# Design review: an antibody Fv against a probable Fe(2+)-trafficking protein

The target is the probable Fe(2+)-trafficking protein of Pseudoalteromonas translucida.

Target sequence: MARTVFCQKLQKEAEGLGFQLYPGEIGEKIFNNISKEAWAQWQHKQTMLINEKHLNMMDPEHRSFLEQQMVGFLFENKEVEIEGYKPPEK

Starting Fv, numbered sequentially along each chain: VH: QVQLVQSGAEVKKPGASVKVSCKAFGYNFTDSYLHWVRQAPGQGLEWVGWINPKDGVTNYAQKFQGRVTMTRDTSISTAYMELSRLRSDDTAVYYCARLWYLVRLYDIWGQGTMVTVSS VL: DIQMTQSPSSVSASVGDRVTIACRASESILNELNWYQQRPGKAPQLLIYAARSLNSGVPSRFSGSGSGTDFTLTINSLQPEDFATYYCQQGEDESPTFGGGTKLEIK

Predicted starting complex, target first:
């Protein structure tokens, strides 16, 4: 049986993720509070951010930026697009 | 700079066990899941399982349940995969790889460890 | 588990040719599909992620397309260094799975 969570992003009961996606406290928060559907919405926004901002997924600062956008989108209802943002130089 | 370095090749007899190590360099070892993927000679890639290095929680492919144990030692940033009751069809190169969760990709691979099981 | 079916299993082509490799998922994986290049005797290396985004340092002759269940990798103007095996990998669920691989042989 698929587990159900009260999804903080969607504000309804929905199918949860099947496992904790990454280690630590934020990984637990996502697992307990974010639905599969909301995570898929984030993944779509993530792809858009990577392409629009030309993010390098091997750059730790770009990874940190993306993680911050994820938290804002899932838990703070923030817009994921930041007009004029420039990635840190390598 | 970021890299995964695996232990050397092993030759084993059927019924024995093997323990492969994977040492992480250049990143915080506990910040990413570490996956094990194997490749038999001339064959494709086969997922074996993952370990969460922060708490040691594991998930194994059904095929390997009961025969594989994944562990880690965070003090030396090293993960281990032990496969028991070896058979000739376990002959393969065993890779460790780091999965980055946001895009769900393997961005860093170890060099591979050849495990040969022969009578 | 989500099954990944990759075709063709092998292809022979000449330098300068265009090659297309297909990957199909047994259920929708949205854009959670990655492509890896594996040279003989080496570990796989990430080539394309999120279906169409090129990894840093990957030449522009490589491109990815698709979403949902049907994905393609295209190599325009093949070069000798493109001799390798290519794998797709789904990242949608807990147990990532790979396609069976496509061996590209340069004539």
């Amino acid at each position: 049986m698929a587990r159900t969570v009260f999804c903080q992003k969607l504000q309804k009961e929905a199918e949860g993720l099947g496992f904790q996606l990454y280690p630590g406290e934020i990984g637990e928060k996502i697992f307990n509070n974010i639905s599969k559907e909301a995570w898929a919405q984030w993944q779509h926004k993530q792809t858009m951010l990577i392409n629009e901002k030309h993010l390098n997924m091997m750059d730790p600062e770009h990874r940190s930026f993306l993680e911050q956008q994820m938290v804002g989108f899932l838990f703070e209802n923030k817009e994921v697009e930041i007009e004029g943002y420039k990635p840190p130089e390598k | 700079q970021v890299q995964l370095v695996q232990s050397g090749a092993e030759v084993k007899k059927p019924g024995a066990s093997v323990k492969v190590s994977c040492k992480a360099f250049g990143y915080n070892f506990t910040d990413s899941y570490l996956h094990w993927v194997r490749q038999a000679p001339g064959q494709g890639l086969e997922w074996v399982g993952w370990i969460n290095p922060k708490d040691g929680v594991t998930n194994y492919a059904q095929k390997f349940q009961g025969r594989v144990t994944m562990t880690r030692d965070t003090s030396i940033s090293t993960a281990y995969m032990e496969l028991s009751r070896l058979r000739s069809d376990d002959t393969a190169v065993y890779y460790c790889a780091r999965l980055w969760y946001l895009v769900r990709l393997y961005d860093i691979w170890g060099q591979g460890t050849m495990v040969t099981v022969s009578s | 588990d989500i099954q990944m079916t990759q075709s063709p299993s092998s292809v022979s082509a000449s330098v300068g040719d265009r090659v297309t490799i297909a990957c199909r998922a047994s259920e929708s994986i949205l854009n959670e599909l990655n492509w890896y290049q594996q040279r003989p005797g080496k570990a796989p290396q990430l080539l394309i992620y999120a279906a169409r985004s090129l990894n840093s340092g990957v030449p522009s002759r490589f491109s990815g397309s698709g979403s949902g269940t049907d994905f393609t990798l295209t190599i325009n103007s093949l070069q000798p260094e493109d001799f390798a095996t290519y794998y797709c990998q789904q990242g949608e669920d807990e147990s990532p799975t790979f396609g069976g691989g496509t061996k590209l042989e340069i004539k």

All structures and outcomes here are computed predictions, and none has been tested experimentally.

## 1. Light position 52

Against the target, the variant with R to K at light position 52 is predicted to perform on par with the reference, the starting design. Light R52, in CDR-L2, has no steady partner, whereas lysine rests against target N51. Elsewhere, light E32 loses its hydrogen bond to target Q43. The charge is conserved, and the gains and losses may cancel. The mutation is not kept.

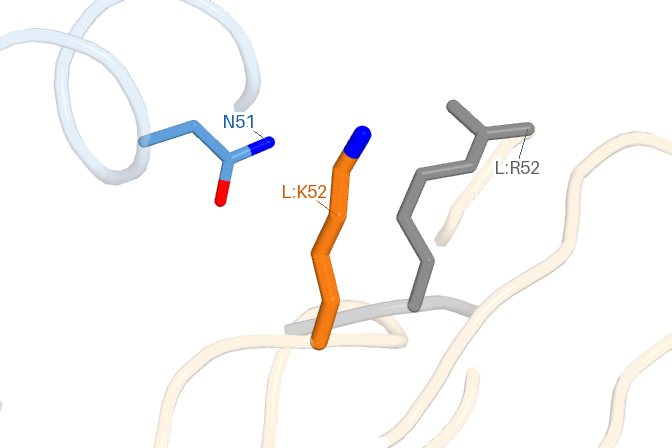
R to K at light position 52 beside target N51, with the old side chain gray, the new one orange and target residues blue. In every panel, a dashed line is a polar contact in that particular model; a bond that most other predictions lack is treated as absent in the text.

## 2. Heavy position 103 and light position 32

Upon mutation of V to T at heavy position 103 and E to M at light position 32, the complex is predicted to form as readily as before. Valine and threonine both only graze the target from CDR-H3. In CDR-L1, methionine stays against target Q43 but gives up glutamate's hydrogen bond, which suggests that this bond is dispensable. The reference is unchanged.

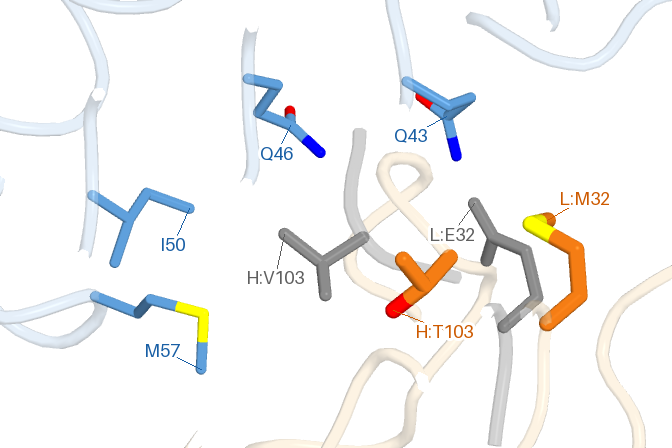
V to T at heavy position 103 and E to M at light position 32, with target Q43, Q46, I50 and M57.

## 3. Heavy position 100 and light position 94

After mutation of W to Q at heavy position 100 and E to A at light position 94, the binder is expected to bind tighter than the reference. Heavy W100 lies against target M57, R63 and L66, while the smaller, polar glutamine keeps only R63. Light position 94, in CDR-L3, touches target F19 either way.

Nearby, heavy L102 gains a backbone hydrogen bond to target Y22, and heavy R98 no longer sits close to the like charge of target R63. Removing the bulky ring may let CDR-H3 settle better, though neither mutation is tested alone. This variant becomes the reference.

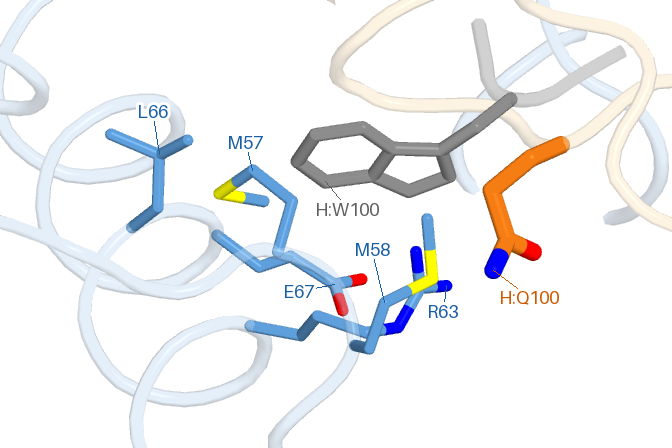
W to Q at heavy position 100, with target M57, M58, R63, L66 and E67.

## 4. Heavy position 102

The variant with L to F at heavy position 102 is predicted to match the reference against the target. Leucine contacts target M57, R63, E67 and M70 and makes backbone hydrogen bonds to Y22 and Q46. With phenylalanine the pose shifts: those bonds and the M70 contact go, while the ring lies against target Y22, Q46 and L66. Broader packing may offset the lost bonds. Leucine stays.

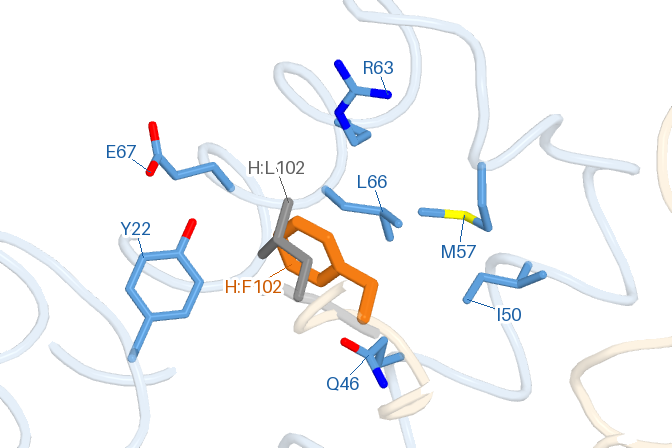
L to F at heavy position 102, with target Y22, Q46, M57, R63, L66 and E67.

## 5. Light positions 32 and 94

Upon mutation of E to Q at light position 32 and A to E at light position 94, the modelled complex forms as readily as the reference. Glutamine hydrogen-bonds to target Q43, which light E32 now only brushes. The restored light E94 meets target F19 as alanine does, and heavy R104 loses contact with target Y22. The exchange brings no evident net benefit, and neither mutation is kept.

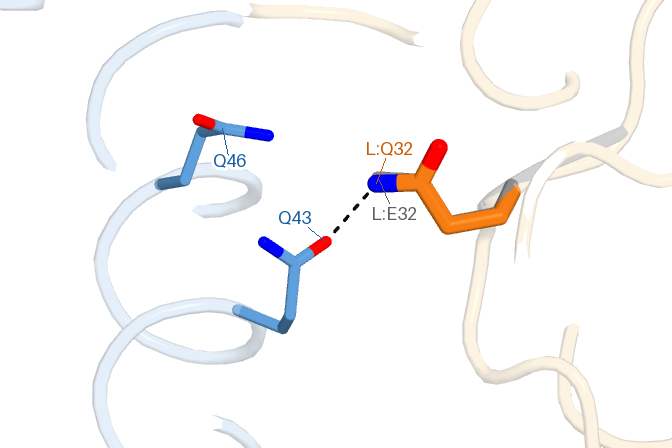
E to Q at light position 32, with target Q43 and Q46.

## 6. Heavy position 100 and light position 31

After mutation of Q to D at heavy position 100 and N to G at light position 31, the binder is expected to bind as before. Aspartate forms a salt bridge with target R63, while glycine gives up most of asparagine's contact with target T47. Heavy L102 also loses its backbone hydrogen bond to target Y22, so the new charge pair may only compensate for losses around it. The reference stands.

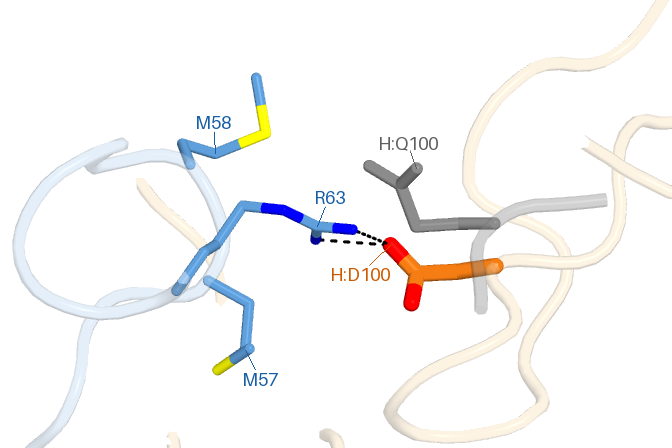
Q to D at heavy position 100, with target M57, M58 and R63.

## 7. Heavy position 33

Against the target, the variant with Y to L at heavy position 33 is predicted to perform worse than the reference. This CDR-H1 tyrosine hydrogen-bonds to the backbone of target Q20 and lies along Y22 and P23. Leucine, shorter and without a hydroxyl, keeps only P23. Heavy R104 also loses target F19, L21 and Y22, suggesting that the tyrosine helps hold this target loop against the binder. Tyrosine stays.

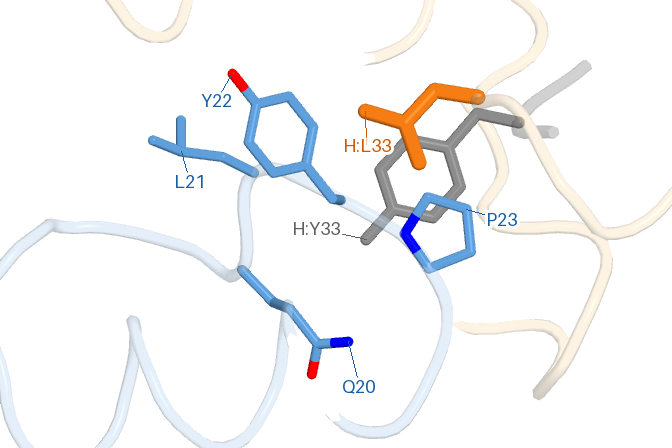
Y to L at heavy position 33, with target Q20, L21, Y22 and P23.

## 8. Heavy positions 33 and 102

Upon mutation of Y to W at heavy position 33 and L to W at heavy position 102, the complex is predicted to form less readily than the reference. Heavy W33 covers target Q20 through P23 but lacks tyrosine's hydrogen bond. Heavy W102 keeps the backbone bond to target Q46, loses the one to Y22, and trades E67 and M70 for L66. The pose shifts, perhaps to accommodate the added bulk, but the loss cannot be assigned to either mutation. Both are dropped.

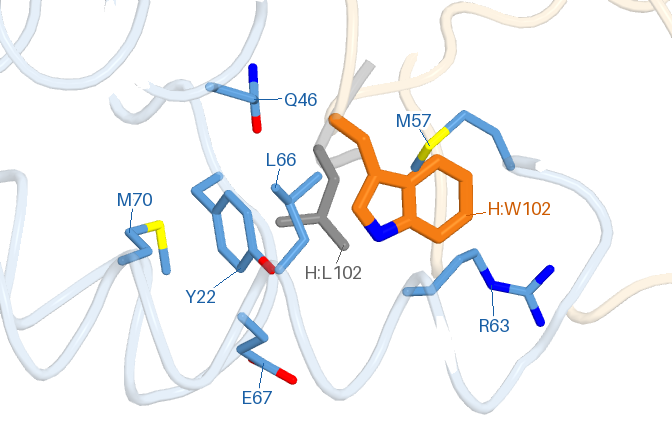
L to W at heavy position 102, with target Y22, Q46, M57, R63, L66, E67 and M70.

## 9. Heavy position 33 and light position 55

After mutation of Y to L at heavy position 33 and N to M at light position 55, the binder is expected to bind far more loosely than the reference. Leucine again forfeits the bond to target Q20 and here only skims L21 and P23. In CDR-L2, methionine settles against target M58, which asparagine scarcely reaches. The drop exceeds that in variant 7, so methionine appears to add a cost in this background, though its own contact does not explain why. Neither mutation is kept.

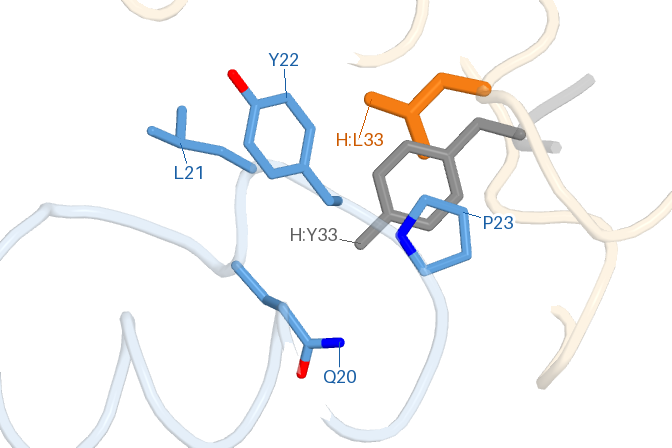
Y to L at heavy position 33, beside target Q20, L21, Y22 and P23.

## 10. Heavy positions 101 and 104

The variant with Y to P at heavy position 101 and R to G at heavy position 104 is predicted to perform far worse against the target than the reference. Proline still meets target Y22 and P23, but glycine retains none of arginine's contacts with F19, L21 and Y22. Heavy L102 loses its backbone bond to target Y22 as well. Proline restricts a backbone and glycine loosens it, so an altered CDR-H3 shape may compound the lost packing. The reference is retained.

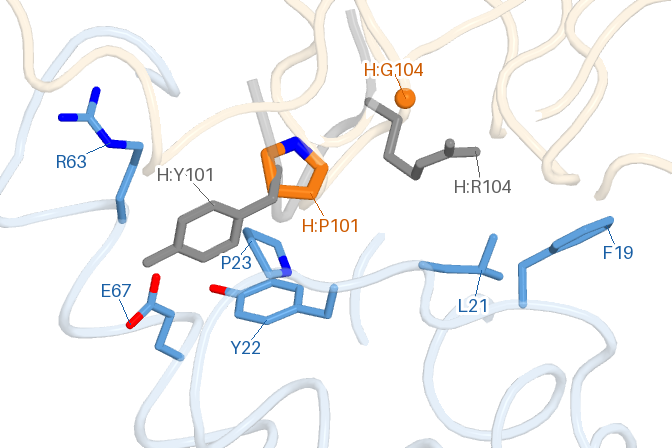
Y to P at heavy position 101 and R to G at heavy position 104, with target F19, L21, Y22, P23, R63 and E67.

## 11. Heavy positions 31 and 101

Upon mutation of D to F at heavy position 31 and Y to L at heavy position 101, the complex is predicted to form far less readily. In the reference, heavy D31 of CDR-H1 just reaches target P23, and heavy Y101 lies against target Y22 and P23. The variant cannot be placed reliably on the target, so no new contacts are available to explain the result. Both mutations are dropped.

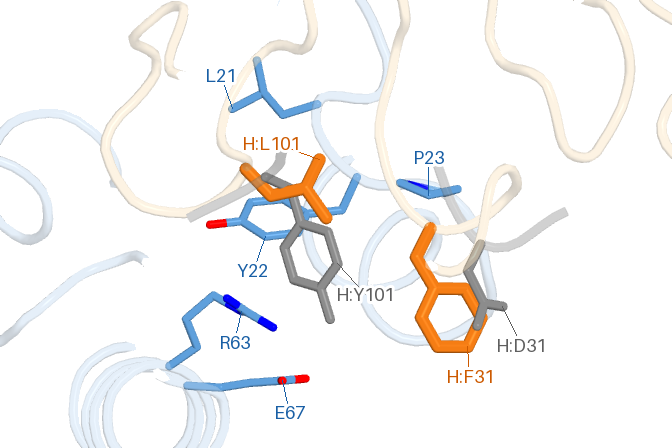
Y to L at heavy position 101 and D to F at heavy position 31, with target L21, Y22, P23, R63 and E67.

## 12. Heavy position 54 and light position 32

After mutation of K to H at heavy position 54 and E to Y at light position 32, the binder is expected to bind more loosely than the reference. Both old side chains make only glancing contact. Histidine, in CDR-H2, now rests on target G24, and tyrosine both touches and hydrogen-bonds to target Q43. However, heavy Q100 loses target R63, and heavy L102 loses target M70 and its backbone bond to Y22. These CDR-H3 losses may outweigh the local gains. The reference stays.

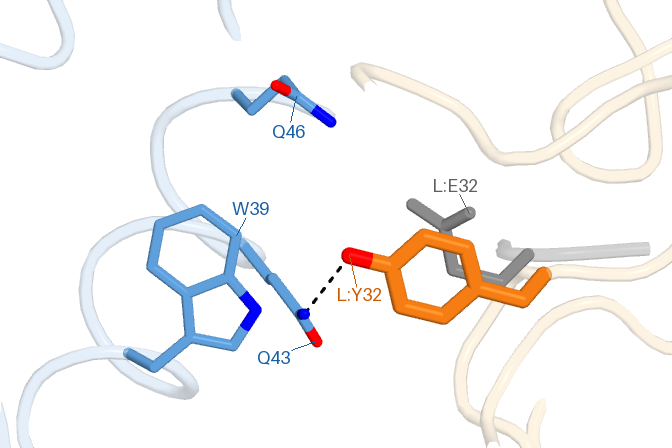
E to Y at light position 32, with target W39, Q43 and Q46.

## 13. Light position 30

Against the target, the variant with L to I at light position 30 is predicted to perform better than the reference. From CDR-L1, leucine touches only target Q43, whereas isoleucine also reaches A40 and H44. The side chains are equal in size, so branching closer to the backbone probably fits this helix face better. This variant becomes the reference.

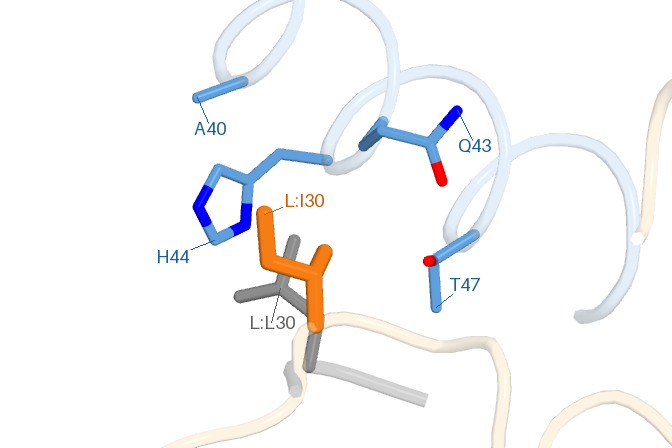
L to I at light position 30, with target A40, Q43, H44 and T47.

## 14. Light positions 31 and 94

Upon mutation of N to G at light position 31 and A to E at light position 94, the complex is predicted to form more readily than the reference. Glycine surrenders asparagine's hydrogen bond to target T47, and glutamate keeps the contact with target F19. Meanwhile light Y49 gains target I50, light A50 makes a backbone hydrogen bond to target N51, and heavy Q100 reaches target M57.

The light chain may sit more snugly against the helix. Each mutation also appears in a neutral pair (variants 5 and 6), so the benefit may depend on their combination or on light I30. Both are kept.

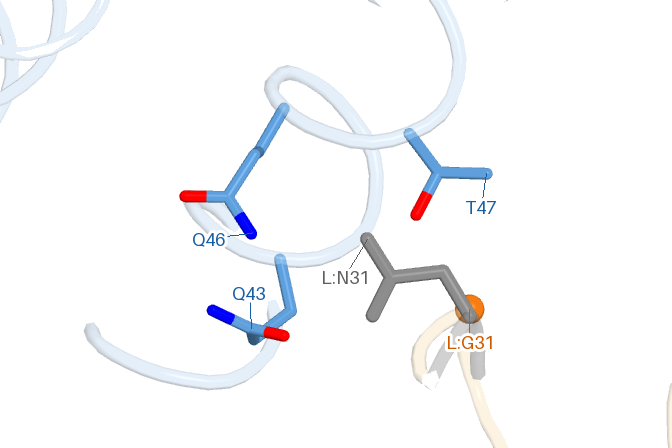
N to G at light position 31, with target Q43, Q46 and T47.

## The resulting design

Variant 14 is the best overall and is predicted to bind far better than the starting design. It carries W to Q at heavy position 100, L to I at light position 30 and N to G at light position 31. Light position 94 is back to its original glutamate.

Final Fv: VH: QVQLVQSGAEVKKPGASVKVSCKAFGYNFTDSYLHWVRQAPGQGLEWVGWINPKDGVTNYAQKFQGRVTMTRDTSISTAYMELSRLRSDDTAVYYCARLQYLVRLYDIWGQGTMVTVSS VL: DIQMTQSPSSVSASVGDRVTIACRASESIIGELNWYQQRPGKAPQLLIYAARSLNSGVPSRFSGSGSGTDFTLTINSLQPEDFATYYCQQGEDESPTFGGGTKLEIK

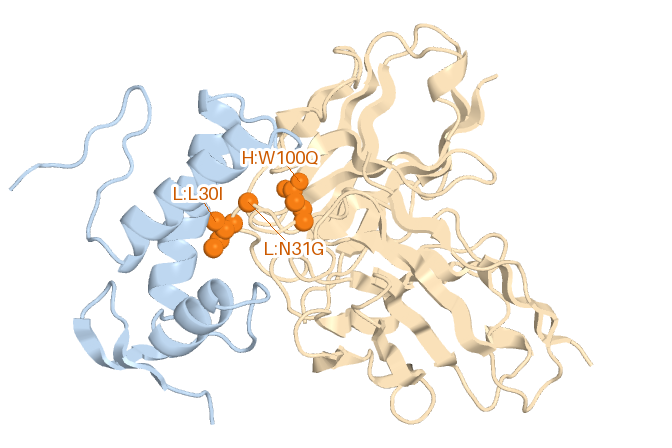
The whole final complex, with the target pale blue, the binder pale orange and side chains that differ from the start as orange spheres.

## What the target wants from a binder

Along the target loop from F19 to P23, the predictions favor tyrosine at heavy position 33, offering a ring for packing and a hydroxyl for the backbone of target Q20. They also favor keeping aromatic heavy Y101 and long heavy R104, although these are replaced only in paired mutations.

Around target M57, R63 and M70, the preferred design has a modest polar side chain, glutamine, at heavy position 100 and hydrophobic leucine at heavy position 102, where phenylalanine is tolerated. On the target helix from A40 to E52, the predictions favor isoleucine at light position 30, with glycine fitting beside it. Light Y49, A50, R52 and S53 supply further packing and polar contacts.

The predictions argue against leucine at heavy position 33, paired tryptophans at heavy positions 33 and 102, and proline with glycine at heavy positions 101 and 104. They show no net gain from variants that add a hydrogen bond to target Q43 or a salt bridge to target R63 while loosening the hold of CDR-H3 on target Y22.